Reading a nanobody interface on a Corallococcus DUF2379 protein

Our starting design is a nanobody that sits against the helices of a DUF2379 domain-containing protein from Corallococcus, mainly through its CDR3 loop. All structures and binding outcomes here are computed and would need testing at the bench.

Target: MVEDLEGDWHQLRTLDTRVQQGGTMALDEPLRALLRRAGPSLAMTDSEVEAGLRTPEAAMALLHEMRQRVTEGSRRLGDALHRMYRLRDQGDLDGARQQLRDVLAVEVVPYYRELAEGQLADLD

Starting binder: EVQLVESGGGLVQAGGSLRLSCAASGRTSSLRSMGWFRQAPGKERTFVARIRLRSGDTYYADSVKGRFTISRDNAKNTVYLQMNSLKPEDTAIYYCAAGLFPFDDNNFVYWGQGTQVTVSS

Here is the predicted structure of the unmutated complex.
Amino acid sequence: MVEDLEGDWHQLRTLDTRVQQGGTMALDEPLRALLRRAGPSLAMTDSEVEAGLRTPEAAMALLHEMRQRVTEGSRRLGDALHRMYRLRDQGDLDGARQQLRDVLAVEVVPYYRELAEGQLADLD
Amino acid sequence: EVQLVESGGGLVQAGGSLRLSCAASGRTSSLRSMGWFRQAPGKERTFVARIRLRSGDTYYADSVKGRFTISRDNAKNTVYLQMNSLKPEDTAIYYCAAGLFPFDDNNFVYWGQGTQVTVSS
């Protein structure tokens, strides 16, 4: 399922940052392989990935969507954990659980879901 | 949950060395990064050093490059900050931090209580 999150996700962030800053990107074999390899780790189907590989413009949009899932997932869960620990320390366990349930209501990325689920289980 | 406990702070003369330790306990298998920040009196907390726990890649603030070394002992769930050639401007409370997110450089979730480092002239 997931290969090397640190390697693939790092490449996605690096490439998307370069493109968003005005750099160029060729839809070459390394890029195609990266997007195919990273898709499952970001909850994208093979069909979604192949649709993105049809043109350079679609690939840039797919790359950006993948990058957004990486960065928004960490921000969302990080913020939720901060709120959860504060609420737990105040004795509000129901409020603490809700922070993690709110993440799970919208998060699709398996890595972030697994982390949120583990944290929620610890509160029981 | 992960708890971080720093140790090794103290008073040292300029030019001297100290080694800080940060021991992680609890659900440490989920950690992907650990690092050190510092806060001088009246100043904002600033980045010092970070290590990616799986790859061992390290990153340093320019102000400490060449003088400080971060390292990890996987068996002890501990990271270290070796601080050499210390200067009075290194005086600060040093905080250990740990994150769950391998590529979100500013998203540290767990923080220690801090250990004081004082460098005298």

Numbering runs sequentially along each chain, without an antibody scheme, and residues are the binder's unless marked as the target's.

In CDR3, Phe101 rests against target Ser74, Leu77, Gly78 and Tyr112, Pro102 against target Glu6 and Tyr111, and Phe103 against target Glu6, Trp9 and His10. Glu1 and Arg27 form salt bridges with target Arg88 and Asp122, respectively. Each round alters the template, meaning the best design so far, and is judged against it.

Problem: Is binding predicted to improve with lysine in place of Leu100, tryptophan in place of Phe103 and serine in place of Asp104?

Solution: No, it is far worse. Leu100's backbone hydrogen-bonds to target Tyr111 and Asp104 to target Ser74, but the variant has no reliable pose to show what replaces these contacts.

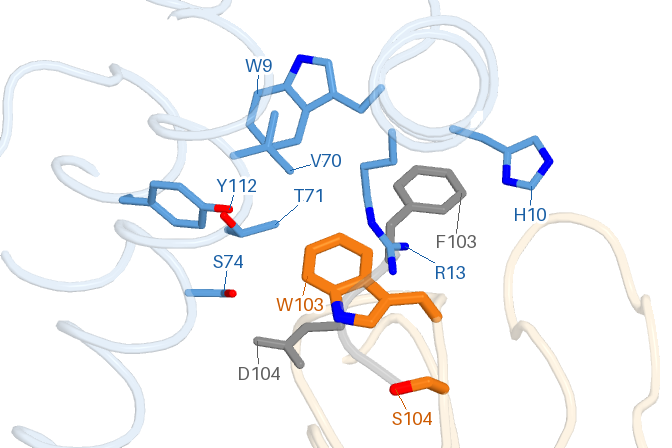
Trp103 and Ser104 overlaid on the template's pose near target Trp9 and Ser74, with old side chains gray, new ones orange and target residues blue. These views use one predicted model apiece and draw its polar contacts as dashes; only those that persist from model to model count as bonds in the text.

Problem: True or false: isoleucine in place of Ser55, leucine in place of Phe101 and threonine in place of Tyr110 would favor predicted binding.

Solution: False; they disfavor it. Ile55 gains target His10, but Leu101 loses target Gly78, and Thr110 drops the hydrogen bonds to target Tyr85 and Gln119. The smaller side chains may not reach far enough.

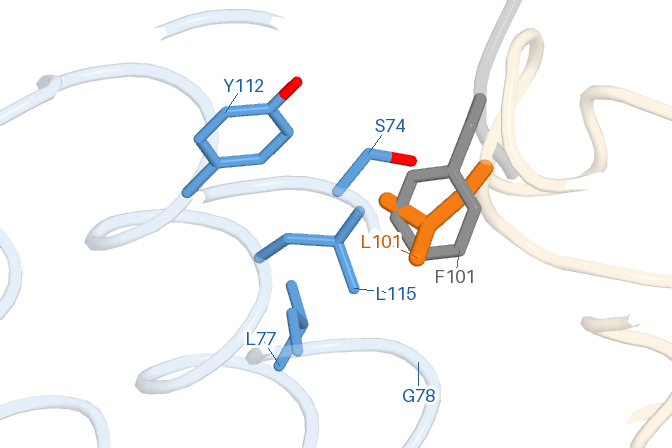
Leucine replacing Phe101 near target Leu77, Gly78 and Tyr112.

Problem: Evaluate asparagine in place of Ser30, arginine in place of Phe103 and asparagine in place of Tyr110: better binder, worse or equivalent?

Solution: A better predicted binder, and our new template. Asn30 in CDR1 settles against target Leu115. Arg103 keeps the ring's neighbors and adds a hydrogen bond to target His10, despite the like charge of target Arg13 nearby. Asn110 still bonds to target Tyr85. No single substitution can claim the gain.

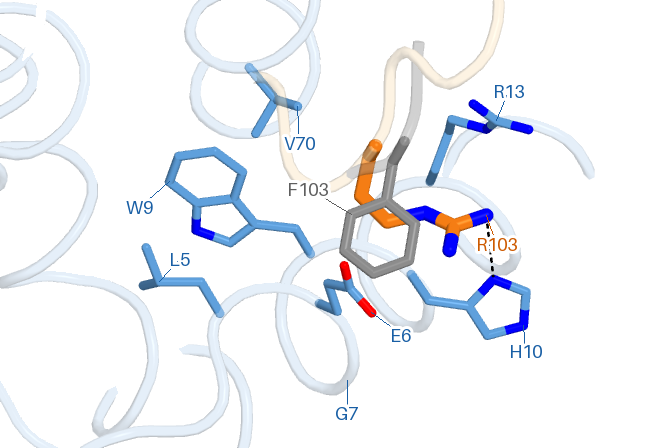
Arginine replacing Phe103 near target Trp9, His10 and Arg13.

Problem: With glycine in place of Asn30, glutamine in place of Arg32 and histidine in place of Arg103, would the binder hold on more firmly?

Solution: No, less firmly, by prediction. His103 gains hydrogen bonds to target Val70, Ser74 and Tyr112, but Gly30 leaves target Leu115 and Gln32 only grazes target Tyr111, which Arg32 hydrogen-bonds. The CDR1 losses may outweigh the gains.

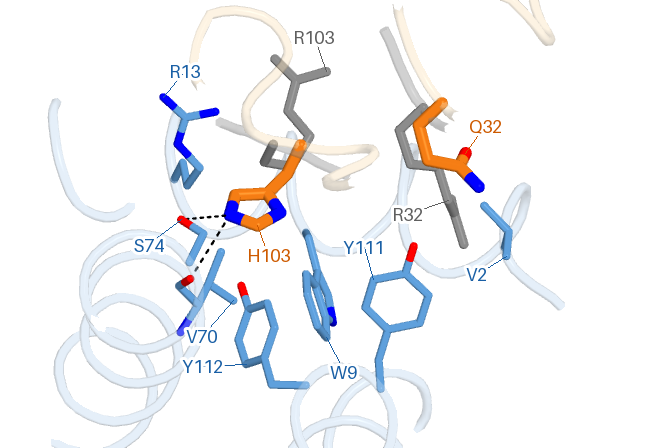
The His103 and Gln32 substitutions near target Ser74, Tyr111 and Tyr112.

Problem: Does modelled binding improve with valine in place of Ser55 and tyrosine in place of both Arg103 and Phe108?

Solution: No, it is much worse. Tyr103 lies against target Arg13 and Val70, without the backbone hydrogen bond to the former, and Tyr108 loses the backbone bond to target His82. The loop probably seats less well.

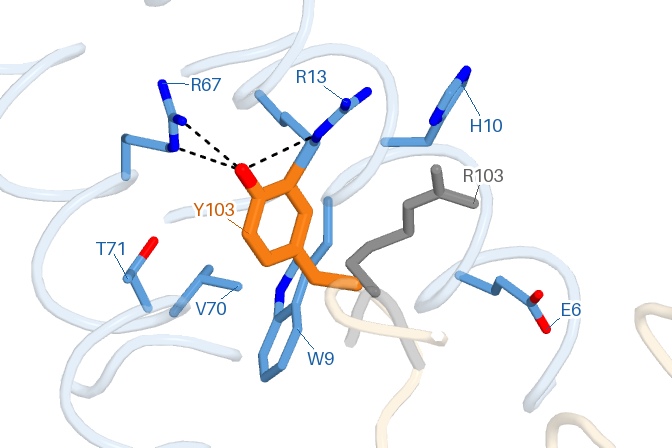
Tyrosine replacing Arg103 near target Arg13 and Val70.

Problem: True or false: methionine in place of Asn30 and arginine in place of Pro102 would favor computed binding.

Solution: False; they strongly disfavor it, and no dependable pose emerges. Pro102 nestles among target Leu5, Glu6, Trp9 and Tyr111, where a long, flexible arginine may be a poor stand-in for a compact ring.

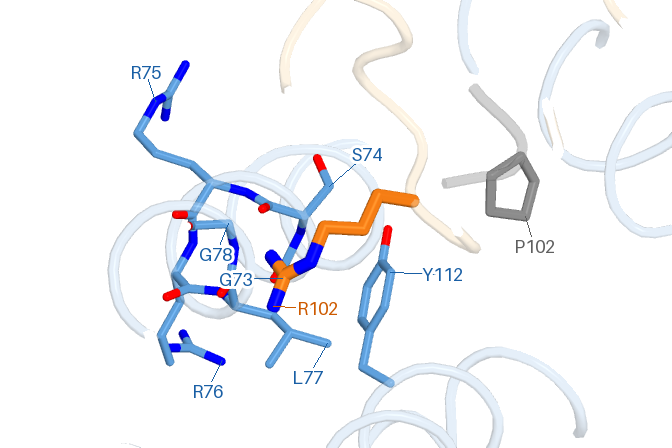
Arginine replacing Pro102, overlaid on the template's pose near target Ser74 and Tyr112.

Problem: Evaluate tyrosine in place of Arg32, phenylalanine in place of Arg103 and tyrosine in place of Asn110: better, worse or equivalent?

Solution: A far worse predicted binder, with uncertain placement. Two substitutions merely restore starting residues, so suspicion falls on losing Arg32, which hydrogen-bonds to target Tyr111.

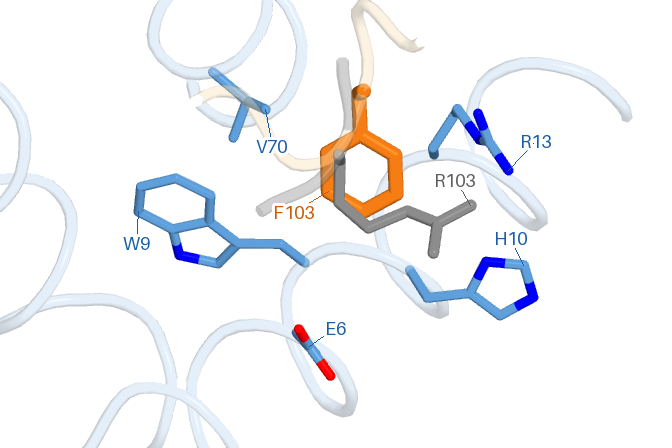
Phenylalanine replacing Arg103 near target Trp9 and His10.

Problem: Given glycine in place of Arg54, leucine in place of Pro102 and isoleucine in place of Val109, would the binder hold more firmly?

Solution: No, its expected hold is far weaker, and its pose is unresolved. Arg54 only brushes target Glu6, and isoleucine resembles the valine touching target Leu81, so losing proline's rigidity is a plausible cause.

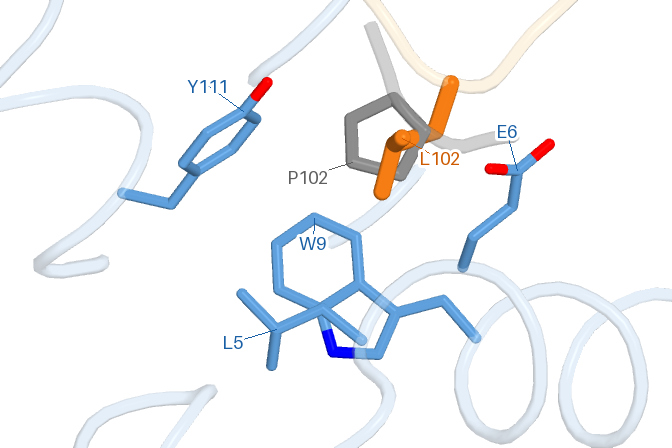
Leucine replacing Pro102 near target Leu5, Trp9 and Tyr111.

Problem: Is predicted binding better with glutamate in place of Asn30 and arginine in place of Phe101?

Solution: No, far worse, with no trustworthy pose. Both outgoing residues touch target Leu115, and that largely nonpolar patch probably offers little compensation for burying charges.

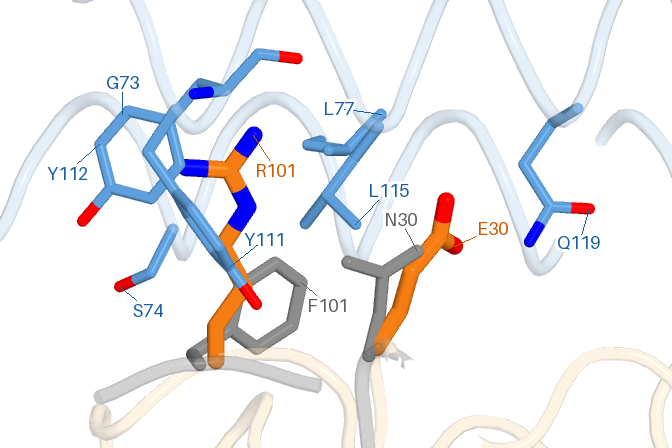
Arg101 and Glu30 overlaid on the template's pose near target Tyr112 and Leu115.

Problem: True or false: proline in place of Arg32, isoleucine in place of Phe108 and arginine in place of Asn110 would favor modelled binding.

Solution: False; it suffers greatly. In the template these positions hydrogen-bond to target Tyr111, His82 and Tyr85, respectively. The variant cannot be placed reliably, so contacts cannot identify the cause.

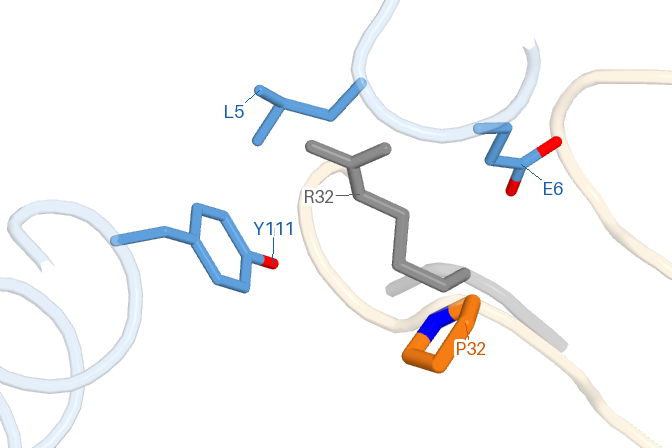
Proline replacing Arg32, overlaid on the template's pose near target Tyr111.

Problem: Evaluate arginine in place of Phe101 and tryptophan in place of Arg103: better, worse or equivalent?

Solution: A much worse predicted binder, lacking a clear pose. Charge may again be unwelcome beside target Leu77, and tryptophan may be too bulky beside target Trp9 and His10.

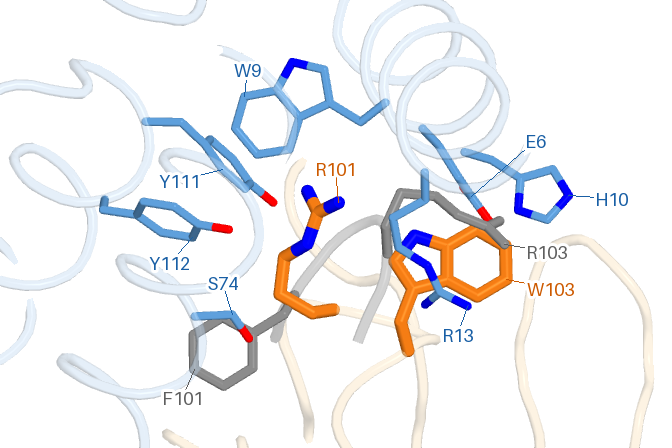
The Arg101 and Trp103 substitutions near target Trp9 and Tyr112.

Problem: Would the binder grip more firmly with phenylalanine in place of Arg27, valine in place of Leu100 and tryptophan in place of Phe101?

Solution: No, far less firmly in the prediction, which finds no settled pose. Phe27 cannot keep the salt bridge to target Asp122, and Trp101 may overfill the space beside target Leu77 and Tyr112.

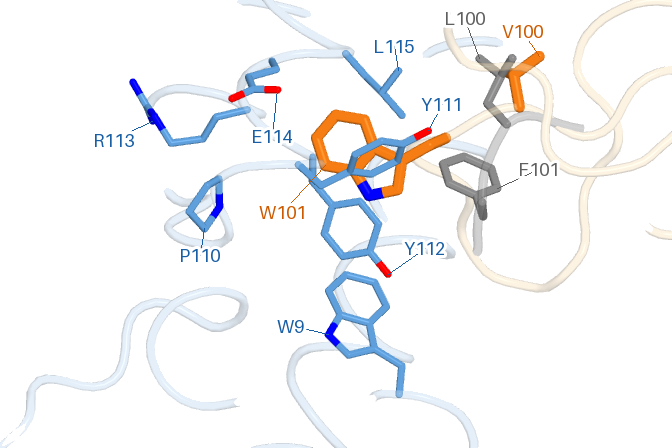
Trp101 and Val100 overlaid on the template's pose near target Tyr111 and Leu115.

Problem: Does computed binding improve with tyrosine in place of Arg54 and serine in place of Arg103?

Solution: Yes, and this becomes the template. Tyr54 gives CDR2 a footing on target Val2 and Glu3. Ser103 gives up target Glu6 and His10 but keeps target Trp9 and the backbone bond to target Arg13, while Leu100 gains target Leu115. New packing, relief of charge repulsion, or both may be responsible.

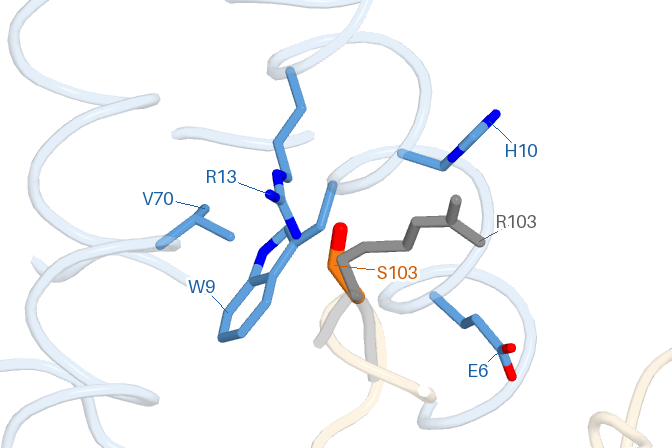
Serine replacing Arg103 near target Trp9 and Arg13.

Problem: True or false: glycine in place of Arg52, phenylalanine in place of Tyr54 and valine in place of Phe101 would favor predicted binding.

Solution: False; they sharply disfavor it, leaving the pose uncertain. Arg52 scarcely meets the target and Phe54 keeps a ring, so the likeliest problem is valine underfilling the site between target Leu77 and Leu115.

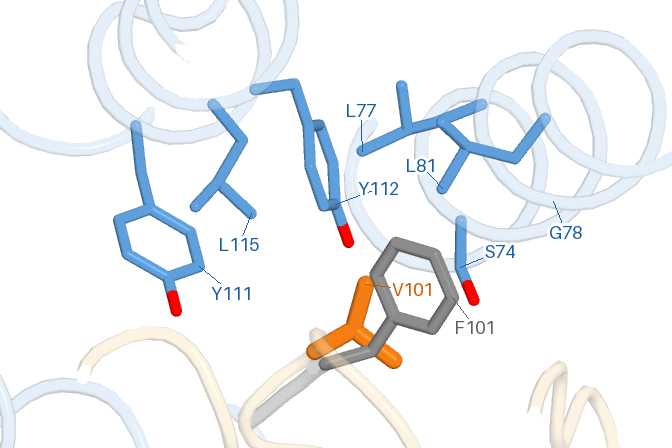
Valine replacing Phe101 near target Leu77, Tyr112 and Leu115.

Problem: Evaluate tyrosine in place of Leu100 and aspartate in place of Phe101: better, worse or equivalent?

Solution: A far worse binder, as modelled. Tyr100 adds packing against target Leu81 and a hydrogen bond to target Gln119, but Asp101 retains only target Ser74, which Asp104 now loses. The additions apparently cannot repay the lost hydrophobic contact.

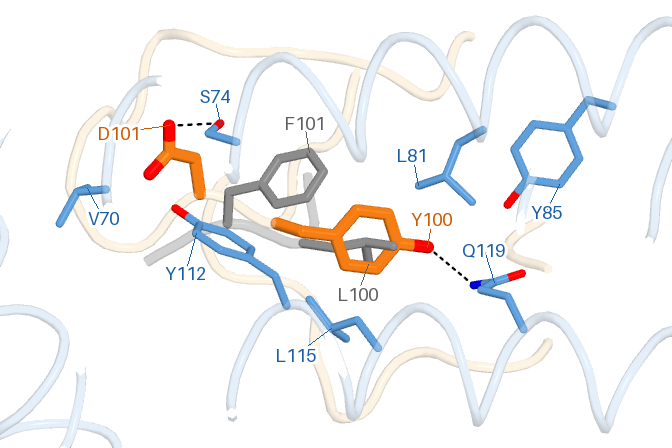
The Asp101 and Tyr100 substitutions near target Ser74, Leu81 and Gln119.

Problem: With phenylalanine in place of Ser103, arginine in place of Asn107 and proline in place of Val109, would the hold be firmer?

Solution: No, it is predicted to be far weaker, with no convincing pose. Asn107's bond to the backbone of target Ser74 and Val109's contact with target Leu81 are both at risk, but the cause remains open.

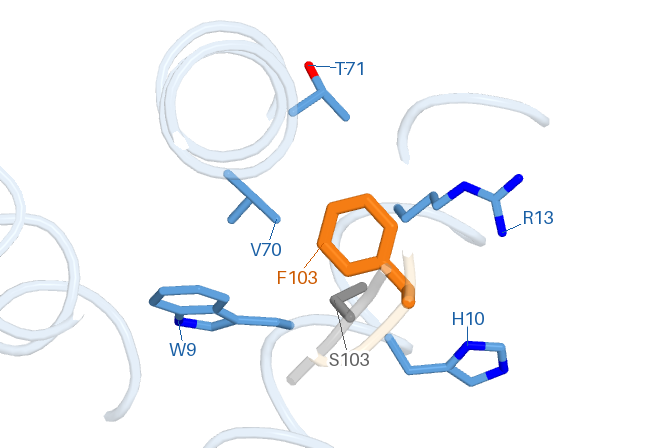
Phenylalanine replacing Ser103 near target Trp9, Arg13 and Val70.

Problem: Is binding expected to improve with tryptophan in place of Arg27 and tyrosine in place of Arg32?

Solution: No, it is much worse. Trp27 loses the salt bridge to target Asp122 and the hydrogen bond to target Gly118, while Tyr32 shifts from target Tyr111 to target Val2 and Glu6. Rings seem unable to do these arginines' work.

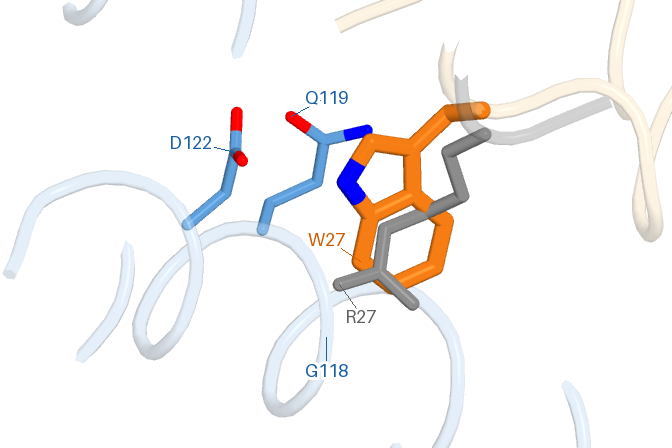
Tryptophan replacing Arg27 near target Gly118, Gln119 and Asp122.

The best design carries Asn30, Tyr54, Ser103 and Asn110. It is predicted to bind far better than the start, with a confidently modelled interface.

Final binder: EVQLVESGGGLVQAGGSLRLSCAASGRTSNLRSMGWFRQAPGKERTFVARIRLYSGDTYYADSVKGRFTISRDNAKNTVYLQMNSLKPEDTAIYYCAAGLFPSDDNNFVNWGQGTQVTVSS

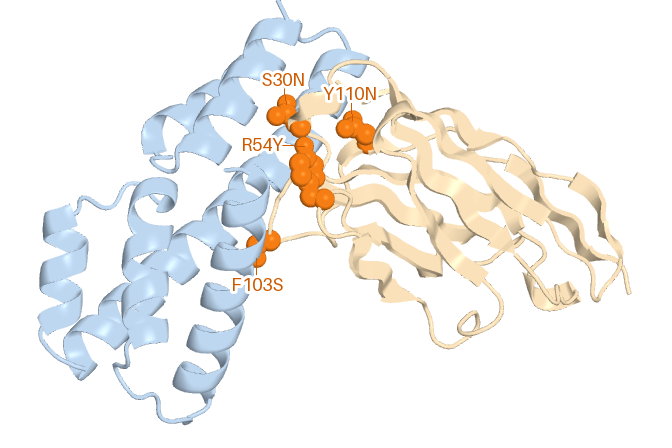
The final complex, target pale blue and binder pale orange, with side chains that differ from the start as orange spheres.

What does this target want? Substitutions always come in groups here, so each preference is an inference. The predictions favor a CDR3 core of phenylalanine at 101, against target Leu77, Tyr112 and Leu115, and proline at 102, against target Trp9 and Tyr111. At 103 a small serine suffices, with the backbone bonding to target Arg13.

Around that core they favor Arg27 by target Asp122, Arg32 on target Tyr111, Tyr54 on target Val2 and Glu3, and neutral, polar asparagines at 30 and 110, by target Leu115 and Tyr85. They disfavor designs that shrink, enlarge or charge position 101, remove Pro102, return an aromatic ring to 103, or replace either CDR1 arginine.